# Shaping a minibinder for calcium and integrin-binding family member 2

Target sequence: MGNKQTIFTDEQLDAYQDCTFFTRKEILRLHGRYYEMAPNVVPMDYTKDPDVKLPMQLIINMPELKENPFKERIVSSFSEDGEGSLSFNDFVDMFSVLSEMAPRELKAIYAFKIYDFNTDNFICKADLEKTLNKLTKEELTEEEITLVCEKVIEEADMDGDGKLGFADFENMISKAPDFLSTFHIRI

Starting binder sequence: SSRAEELKRLLERFMRENGANEEAWQLLKKVMVEVMEENEGKGISLGEFQRQTYRTLVRKYLDDYPEAIIILAFENVMPLFRELRKFFAQ

Modelled complex:
């Protein structure tokens, strides 16, 4: 039905709309972006559900990510295979969460993952030091980084274990209502 | 007007155009204008300006604001980078 040269079936587009915050037109535009990154690898026809993934190095050079100090972490957090490569589904999911339409709780889950550098489900002092150094382009001294880290842990660590669990993280970012919307959408 | 006043107008325009009027944006504007005022006539580079902005947030304001606001102020420098580069090229 419709265009025989379509990229996706109606069922595929319905599924994307159910699982993301995007319209059909936006899904097609995202496919165009994905295809143009590697037209020799990415097929035009997705009706057969091709098994294609693009490496992180292509994804992080997109204008939306290129200047983001967490670009590698962002891409990695959406890579279903854990190798840092993104299928088209992973790519659409990444942009869906980064869009302004994604709910705050969903953005918080991914932000926490991005800051959890050692993947232990906590933001420890070392993770926080890495985060702050990346945010400030390494322009702060170790003493200044330590002052900020100690204040964050002192004020946000409600369990007293010296690191932030997800609940501690959510409580901390509640103090800055626009925290997550600025972080993900404005790259 | 002074370079600090020019910077203030640039920041206010950017914030208005991007709906960026929350506490962390107001803090960042305040700090950036202070740093420019302190360095009027000294020919401060963009790199040194950014360094002094981050350092002022920590050294002067860390205890006055929630930590999330300080961190968000750090983050808010990134979307300004292109405008700041243009400003300092003048």
């Amino acid at each position: 039905m419709g265009n025989k040269q379509t990229i996706f079936t109606d069922e595929q587009l319905d599924a994307y709309q159910d699982c993301t915050f995007f319209t059909r037109k936006e899904i097609l535009r995202l496919h165009g972006r994905y295809y143009e990154m590697a037209p020799n690898v990415v097929p035009m026809d997705y009706t057969k559900d091709p098994d294609v993934k693009l490496p992180m190095q292509l994804i992080i050079n997109m204008p939306e990510l290129k200047e983001n100090p967490f670009k590698e972490r962002i891409v990695s957090s959406f890579s279903e295979d854990g190798e840092g490569s993104l299928s088209f589904n992973d790519f659409v999911d990444m942009f869906s969460v980064l869009s302004e339409m994604a709910p705050r709780e969903l953005k918080a889950i991914y932000a926490f993952k991005i800051y959890d550098f050692n993947t232990d489900n906590f933001i420890c002092k070392a993770d926080l030091e890495k985060t702050l150094n990346k945010l400030t382009k390494e322009e702060l001294t170790e003493e200044e980084i330590t002052l900020v880290c100690e204040k964050v842990i002192e004020e946000a660590d409600m369990d007293g274990d010296g690191k932030l669990g997800f609940a501690d993280f959510e409580n901390m970012i509640s103090k800055a209502p626009d925290f997550l919307s600025t972080f993900h959408i404005r790259i | 007007s002074s370079r600090a006043e020019e910077l203030k107008r640039l920041l206010e325009r950017f914030m208005r155009e991007n709906g960026a009027n929350e506490e962390a944006w107001q803090l960042l504007k305040k700090v950036m204008v202070e740093v420019m005022e302190e360095n009027e006539g000294k020919g401060i580079s963009l790199g040194e300006f950014q360094r002094q902005t981050y350092r002022t947030l920590v050294r002067k304001y860390l205890d006055d604001y929630p930590e999330a606001i300080i961190i968000l102020a750090f983050e808010n420098v990134m979307p300004l980078f292109r405008e700041l580069r243009k400003f300092f090229a003048q």

The target is calcium and integrin-binding family member 2, from jawed vertebrates. Its site combines hydrophobic residues, including L132, L135, L140, V148, M172 and F179, with charged ones such as E139, E144, K151, E155, K175 and D178. The 90-residue binder meets this surface mainly through helices 3 and 4 and the loop between them.

All structures and outcomes here are computed, and none is measured. Each candidate is made from the running best, initially the starting binder, and compared with it.

## 1. Positions 18 and 71

The first candidate changes the binder's N to W at position 18 and I to Y at position 71. Predicted binding is greatly reduced. Beforehand, N18 in helix 1 only grazes target R186, while I71 in helix 4 rests against target F179. The candidate yields no reliable pose, so crowding by the larger rings is a conjecture, and neither mutation can be singled out.

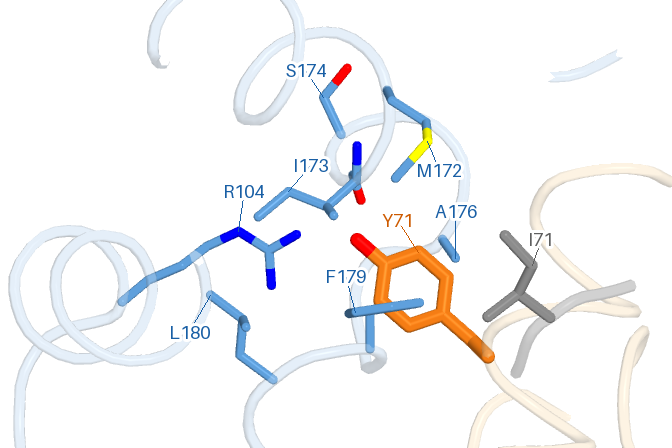
I to Y at position 71, laid onto the earlier pose near target M172, A176 and F179, with the old side chain gray, the new one orange and target residues blue. Throughout, dashed lines are the polar contacts of just the one model drawn; the text counts only contacts that most of the models share.

## 2. Positions 22 and 69

With E to H at position 22 and I to W at position 69, the candidate is expected to be a much weaker binder. Loop residue 22 leaves the like-charged target D178 and hydrogen-bonds to the backbone of target K175. Residue 69 trades target A176 for V148. The pose shifts, and binder L62 and Y65 lose their backbone hydrogen bonds to target K151. These losses may outweigh the new packing by binder I70 and F74.

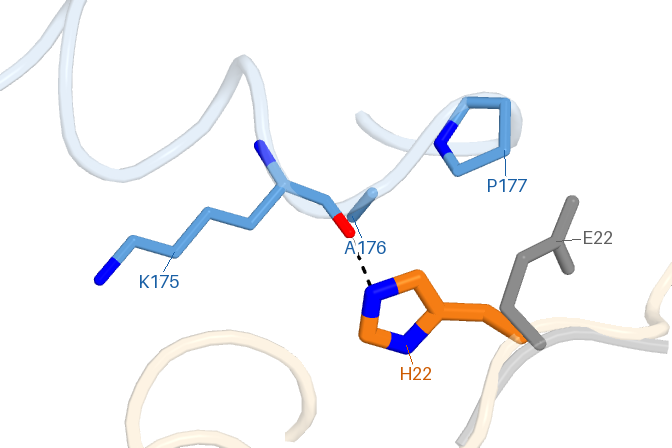
E to H at position 22 near target K175, A176 and P177, with the old binder laid onto the new pose.

## 3. Positions 22 and 75

This candidate pairs E to G at position 22 with E to Q at position 75. Predicted binding is improved. Glycine removes a negative charge beside target D178. In helix 4, Q75 keeps the glutamate's contacts with target Y115 and L135, and adds hydrogen bonds to T182 and the F179 backbone, as an amide can donate bonds that a carboxylate cannot. Either mutation could be responsible, and both enter the running best.

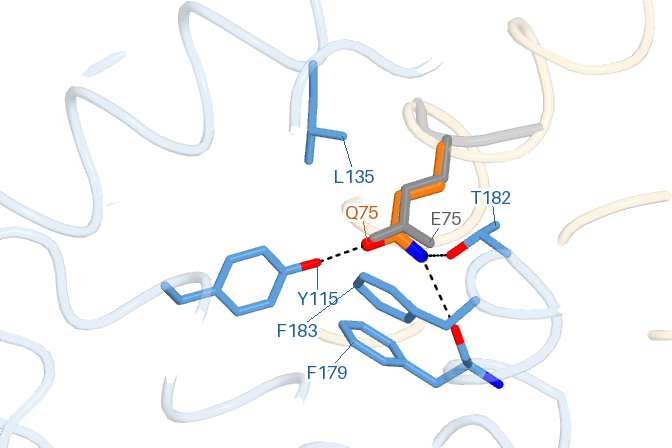
E to Q at position 75, with target Y115, L135, F179 and T182.

## 4. Positions 51 and 59

Changing R to G at position 51 and R to D at position 59 sharply reduces predicted binding. In the running best, R51 lies against target E139 and R59 brushes target E144. The candidate cannot be placed with confidence. Helix 3 loses two positive charges and gains a negative one beside an acidic surface, which is a plausible cause. Glycine may also loosen the helix.

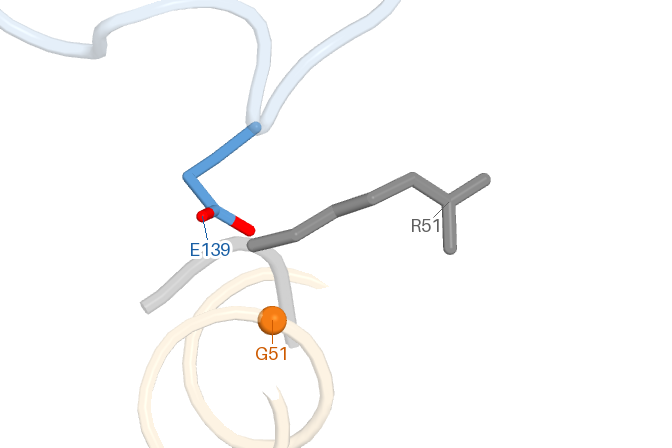
R to G at position 51, with target E139.

## 5. Positions 59 and 62

Next come R to P at position 59 and L to Q at position 62. The result is expected to be a far weaker binder. R59 has little contact to lose, but L62 nestles against target L147, V148 and K151. With no dependable pose, the explanation rests on chemistry: proline may disrupt helix 3, and polar glutamine may suit this largely nonpolar patch poorly.

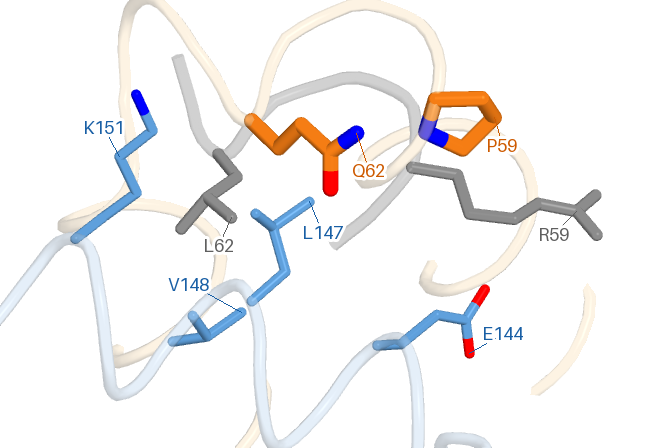
R to P at position 59 and L to Q at position 62, with target E144, L147, V148 and K151.

## 6. Positions 66 and 78

The mutations are P to K at position 66 and M to H at position 78, and predicted binding is greatly reduced. Binder P66 originally touches target K175, and M78 meets target N68. Their replacements' contacts are unknown because the modelled complex is too uncertain. Repulsion between lysines and loss of methionine's flexible packing are both possible causes.

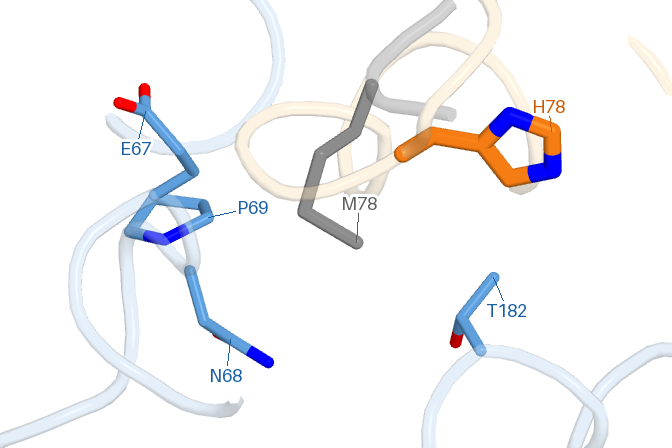
M to H at position 78, laid onto the earlier pose near target E67, N68, P69 and T182.

## 7. Position 47

A single mutation, G to Q at position 47, reduces predicted binding by a large margin. The glycine, in helix 3, has no consistent target contact, and the glutamine only skims target E139. Yet the pose moves: binder W25 reaches target D178, V58 leaves target L140 and V148, and L62 loses its backbone hydrogen bond to target K151. The lost helix 3 contacts probably matter, although the local contacts do not explain the movement.

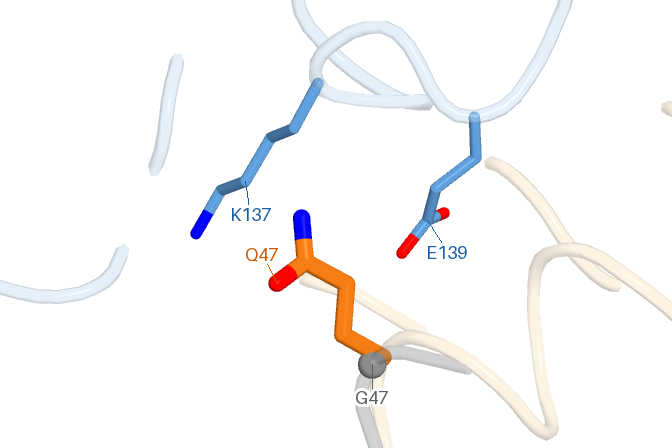
G to Q at position 47 near target K137 and E139, with the old binder laid onto the new pose.

## 8. Position 67

With E to V at position 67, the candidate is expected to be a stronger binder. The binder's glutamate, at the start of helix 4, forms a salt bridge with target K175 but also sits near the acidic E155. Valine gives up that bridge and keeps the packing against target K151, V152, E155 and M172. Its backbone hydrogen-bonds to E155, and binder I71 gains contact with target L132. Less repulsion and a better nonpolar match apparently outweigh the bridge. V67 joins the running best.

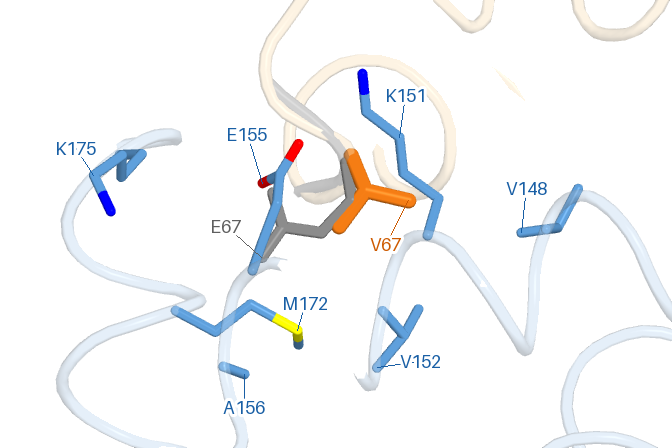
E to V at position 67, with target K151, V152, E155, M172 and K175.

## 9. Positions 58 and 81

This candidate combines V to E at position 58 with F to G at position 81. Predicted binding is reduced. V58 sits against target L140, E144 and V148, whereas glutamate loses L140 and brings its charge close to E144, a likely penalty. Binder R55 picks up contact with L140. Glycine gives up the phenylalanine's faint contacts with target E67 and K137 and may also destabilize helix 4.

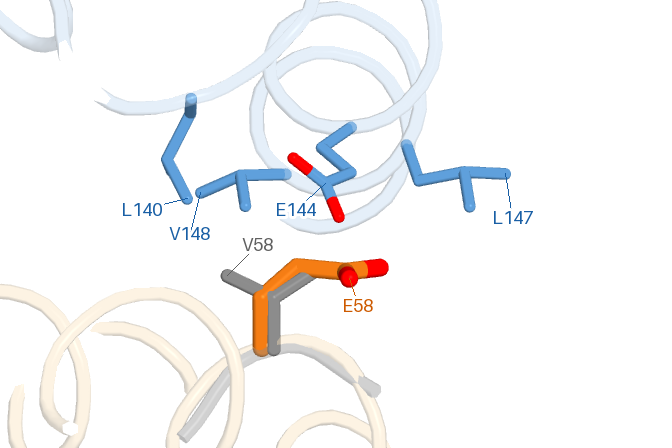
V to E at position 58, with target L140, E144, L147 and V148.

## 10. Positions 72 and 81

Changing L to N at position 72 and F to E at position 81 improves predicted binding. L72 lies against target D178 and F179, while N72 meets A176 and F179 and hydrogen-bonds to the F179 backbone. E81 replaces a glancing contact with a salt bridge to target K137, despite the nearby target E67. Binder Q75 gains packing against target F179 and T182, as binder A68 leaves F179. The new polar interactions plausibly help, but their shares cannot be separated. Both mutations are carried forward.

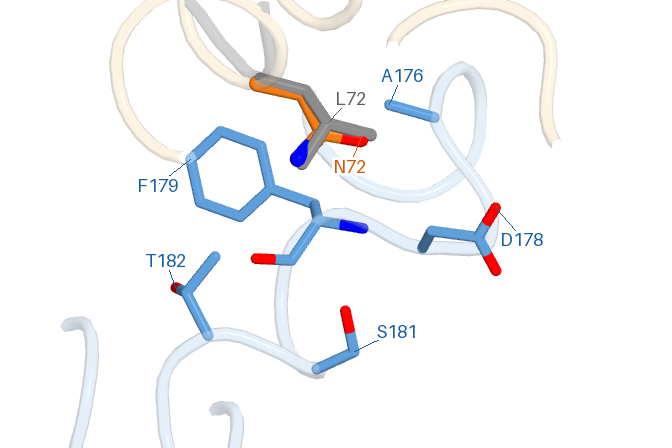
L to N at position 72, with target A176, D178, F179 and T182.

## 11. Positions 63 and 74

A candidate with D to P at position 63 and F to R at position 74 is expected to be a much weaker binder. Residue 63 hardly reaches target K151 in either form. F74 covers target L132, L135 and T136, but arginine retains only T136. Despite some new packing elsewhere, binder Q75 also loses its hydrogen bond to target Y115. A charge probably fits poorly beside the leucines, though proline may strain helix 3 as well.

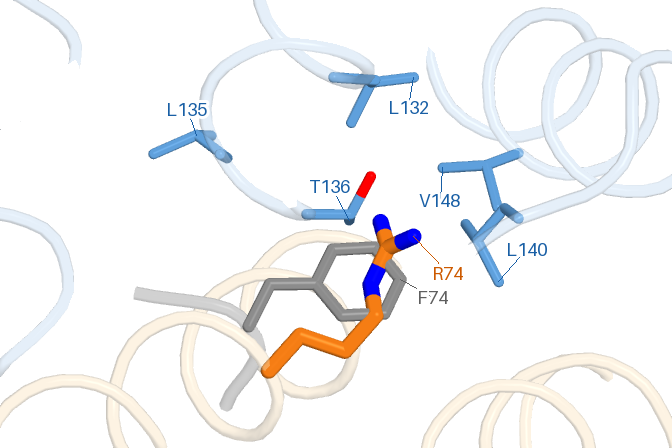
F to R at position 74, with target L132, L135 and T136.

## 12. Positions 20 and 66

After A to L at position 20 and P to N at position 66, predicted binding is essentially unchanged. Loop residue 20 makes no lasting target contact in either form, and N66 touches target K175 as proline does. Proline therefore seems dispensable, suggesting that candidate 6 suffers from its lysine or its mutation at position 78. Neither new mutation is kept.

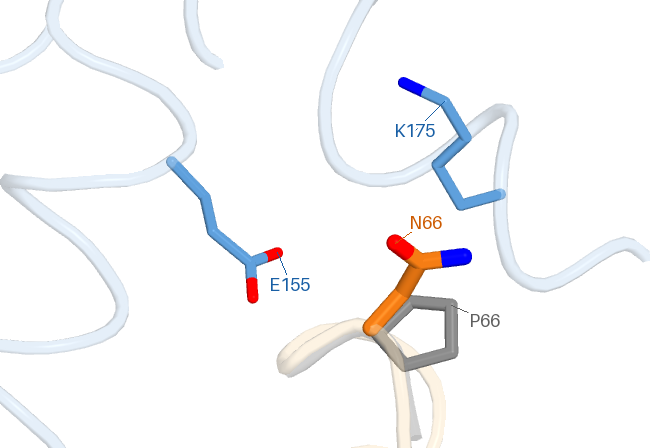
P to N at position 66, with target E155 and K175.

## 13. Position 85

The mutation R to E at position 85 leaves predicted binding about the same. Neither side chain engages the target consistently from this part of helix 4, which probably explains why reversing the charge is tolerated. The running best retains arginine.

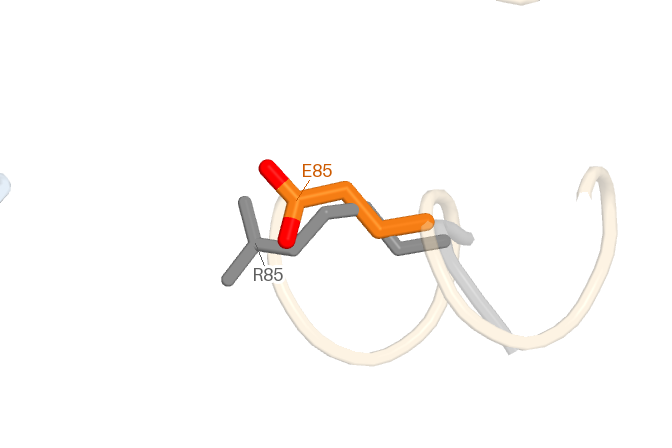
R to E at position 85, with no target residue near enough to draw.

## 14. Positions 69 and 71

Here the mutations are I to V at position 69 and I to V at position 71. Predicted binding is roughly unchanged. V69 still meets target A176, and V71 keeps target F179 while losing L132. The backbone of binder G22 gains a hydrogen bond to target D178. The smaller branched side chains seem to preserve enough packing, but they are not carried forward.

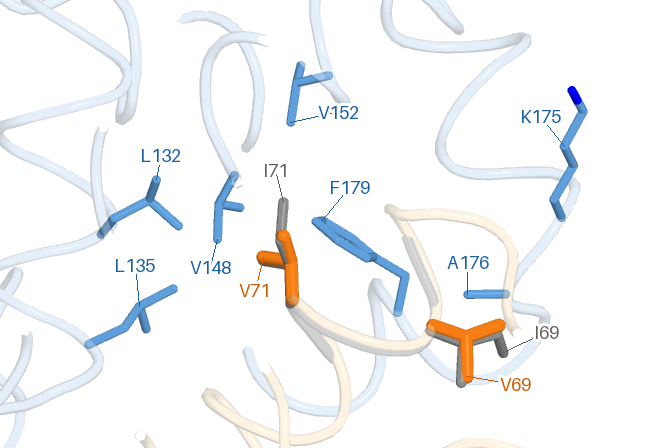
I to V at positions 69 and 71, with target L132, A176 and F179.

## 15. Position 55

With R to K at position 55, the candidate is expected to bind about as well as the running best. Lysine loses arginine's packing against target E144 but keeps the salt bridge, suggesting that either positive side chain serves. Arginine stays.

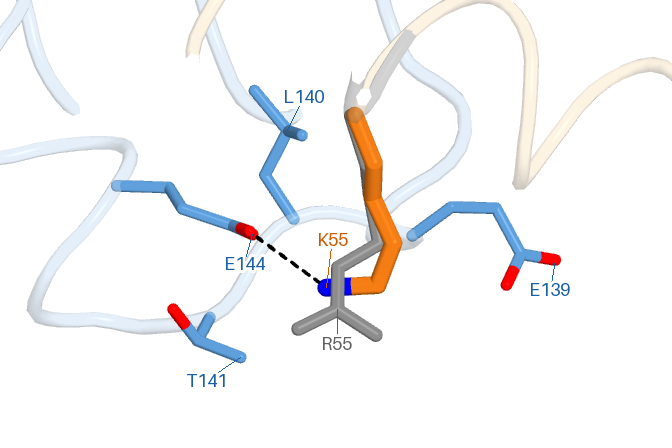
R to K at position 55, with target E139, L140, T141 and E144.

## The final design and the target's preferences

The overall best is candidate 10: SSRAEELKRLLERFMRENGANGEAWQLLKKVMVEVMEENEGKGISLGEFQRQTYRTLVRKYLDDYPVAIIINAFQNVMPLERELRKFFAQ

It carries G22, V67, N72, Q75 and E81. Its predicted binding is greatly improved over the start, and its interface is modelled with confidence.

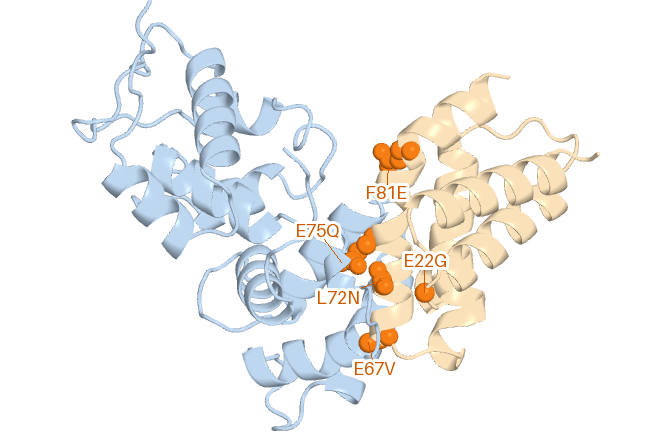
The final complex, with the target pale blue, the binder pale orange and side chains that differ from the start as orange spheres.

On binder helix 3, the predictions favor positive residues at 51, 55 and 59, facing target E139 and E144. Alongside them, Y54, V58 and L62 supply hydrophobic packing across target L140, L147 and V148.

On helix 4, they favor valine at 67, modest branched side chains at 69 and 71, and phenylalanine at 74, against the surface formed by target L132, L135, V152, M172, A176 and F179. Hydrogen-bonding amides at 72 and 75, an acid at 81 facing target K137, and glycine at loop position 22 also appear favorable, although each arrives with a second mutation.

The predictions argue against acids near target E144 or E155, and against glutamine in place of binder G47. Paired mutations suggest, less firmly, avoiding large aromatics at 69 and 71, polar or charged residues at 62 and 74, and proline within helix 3.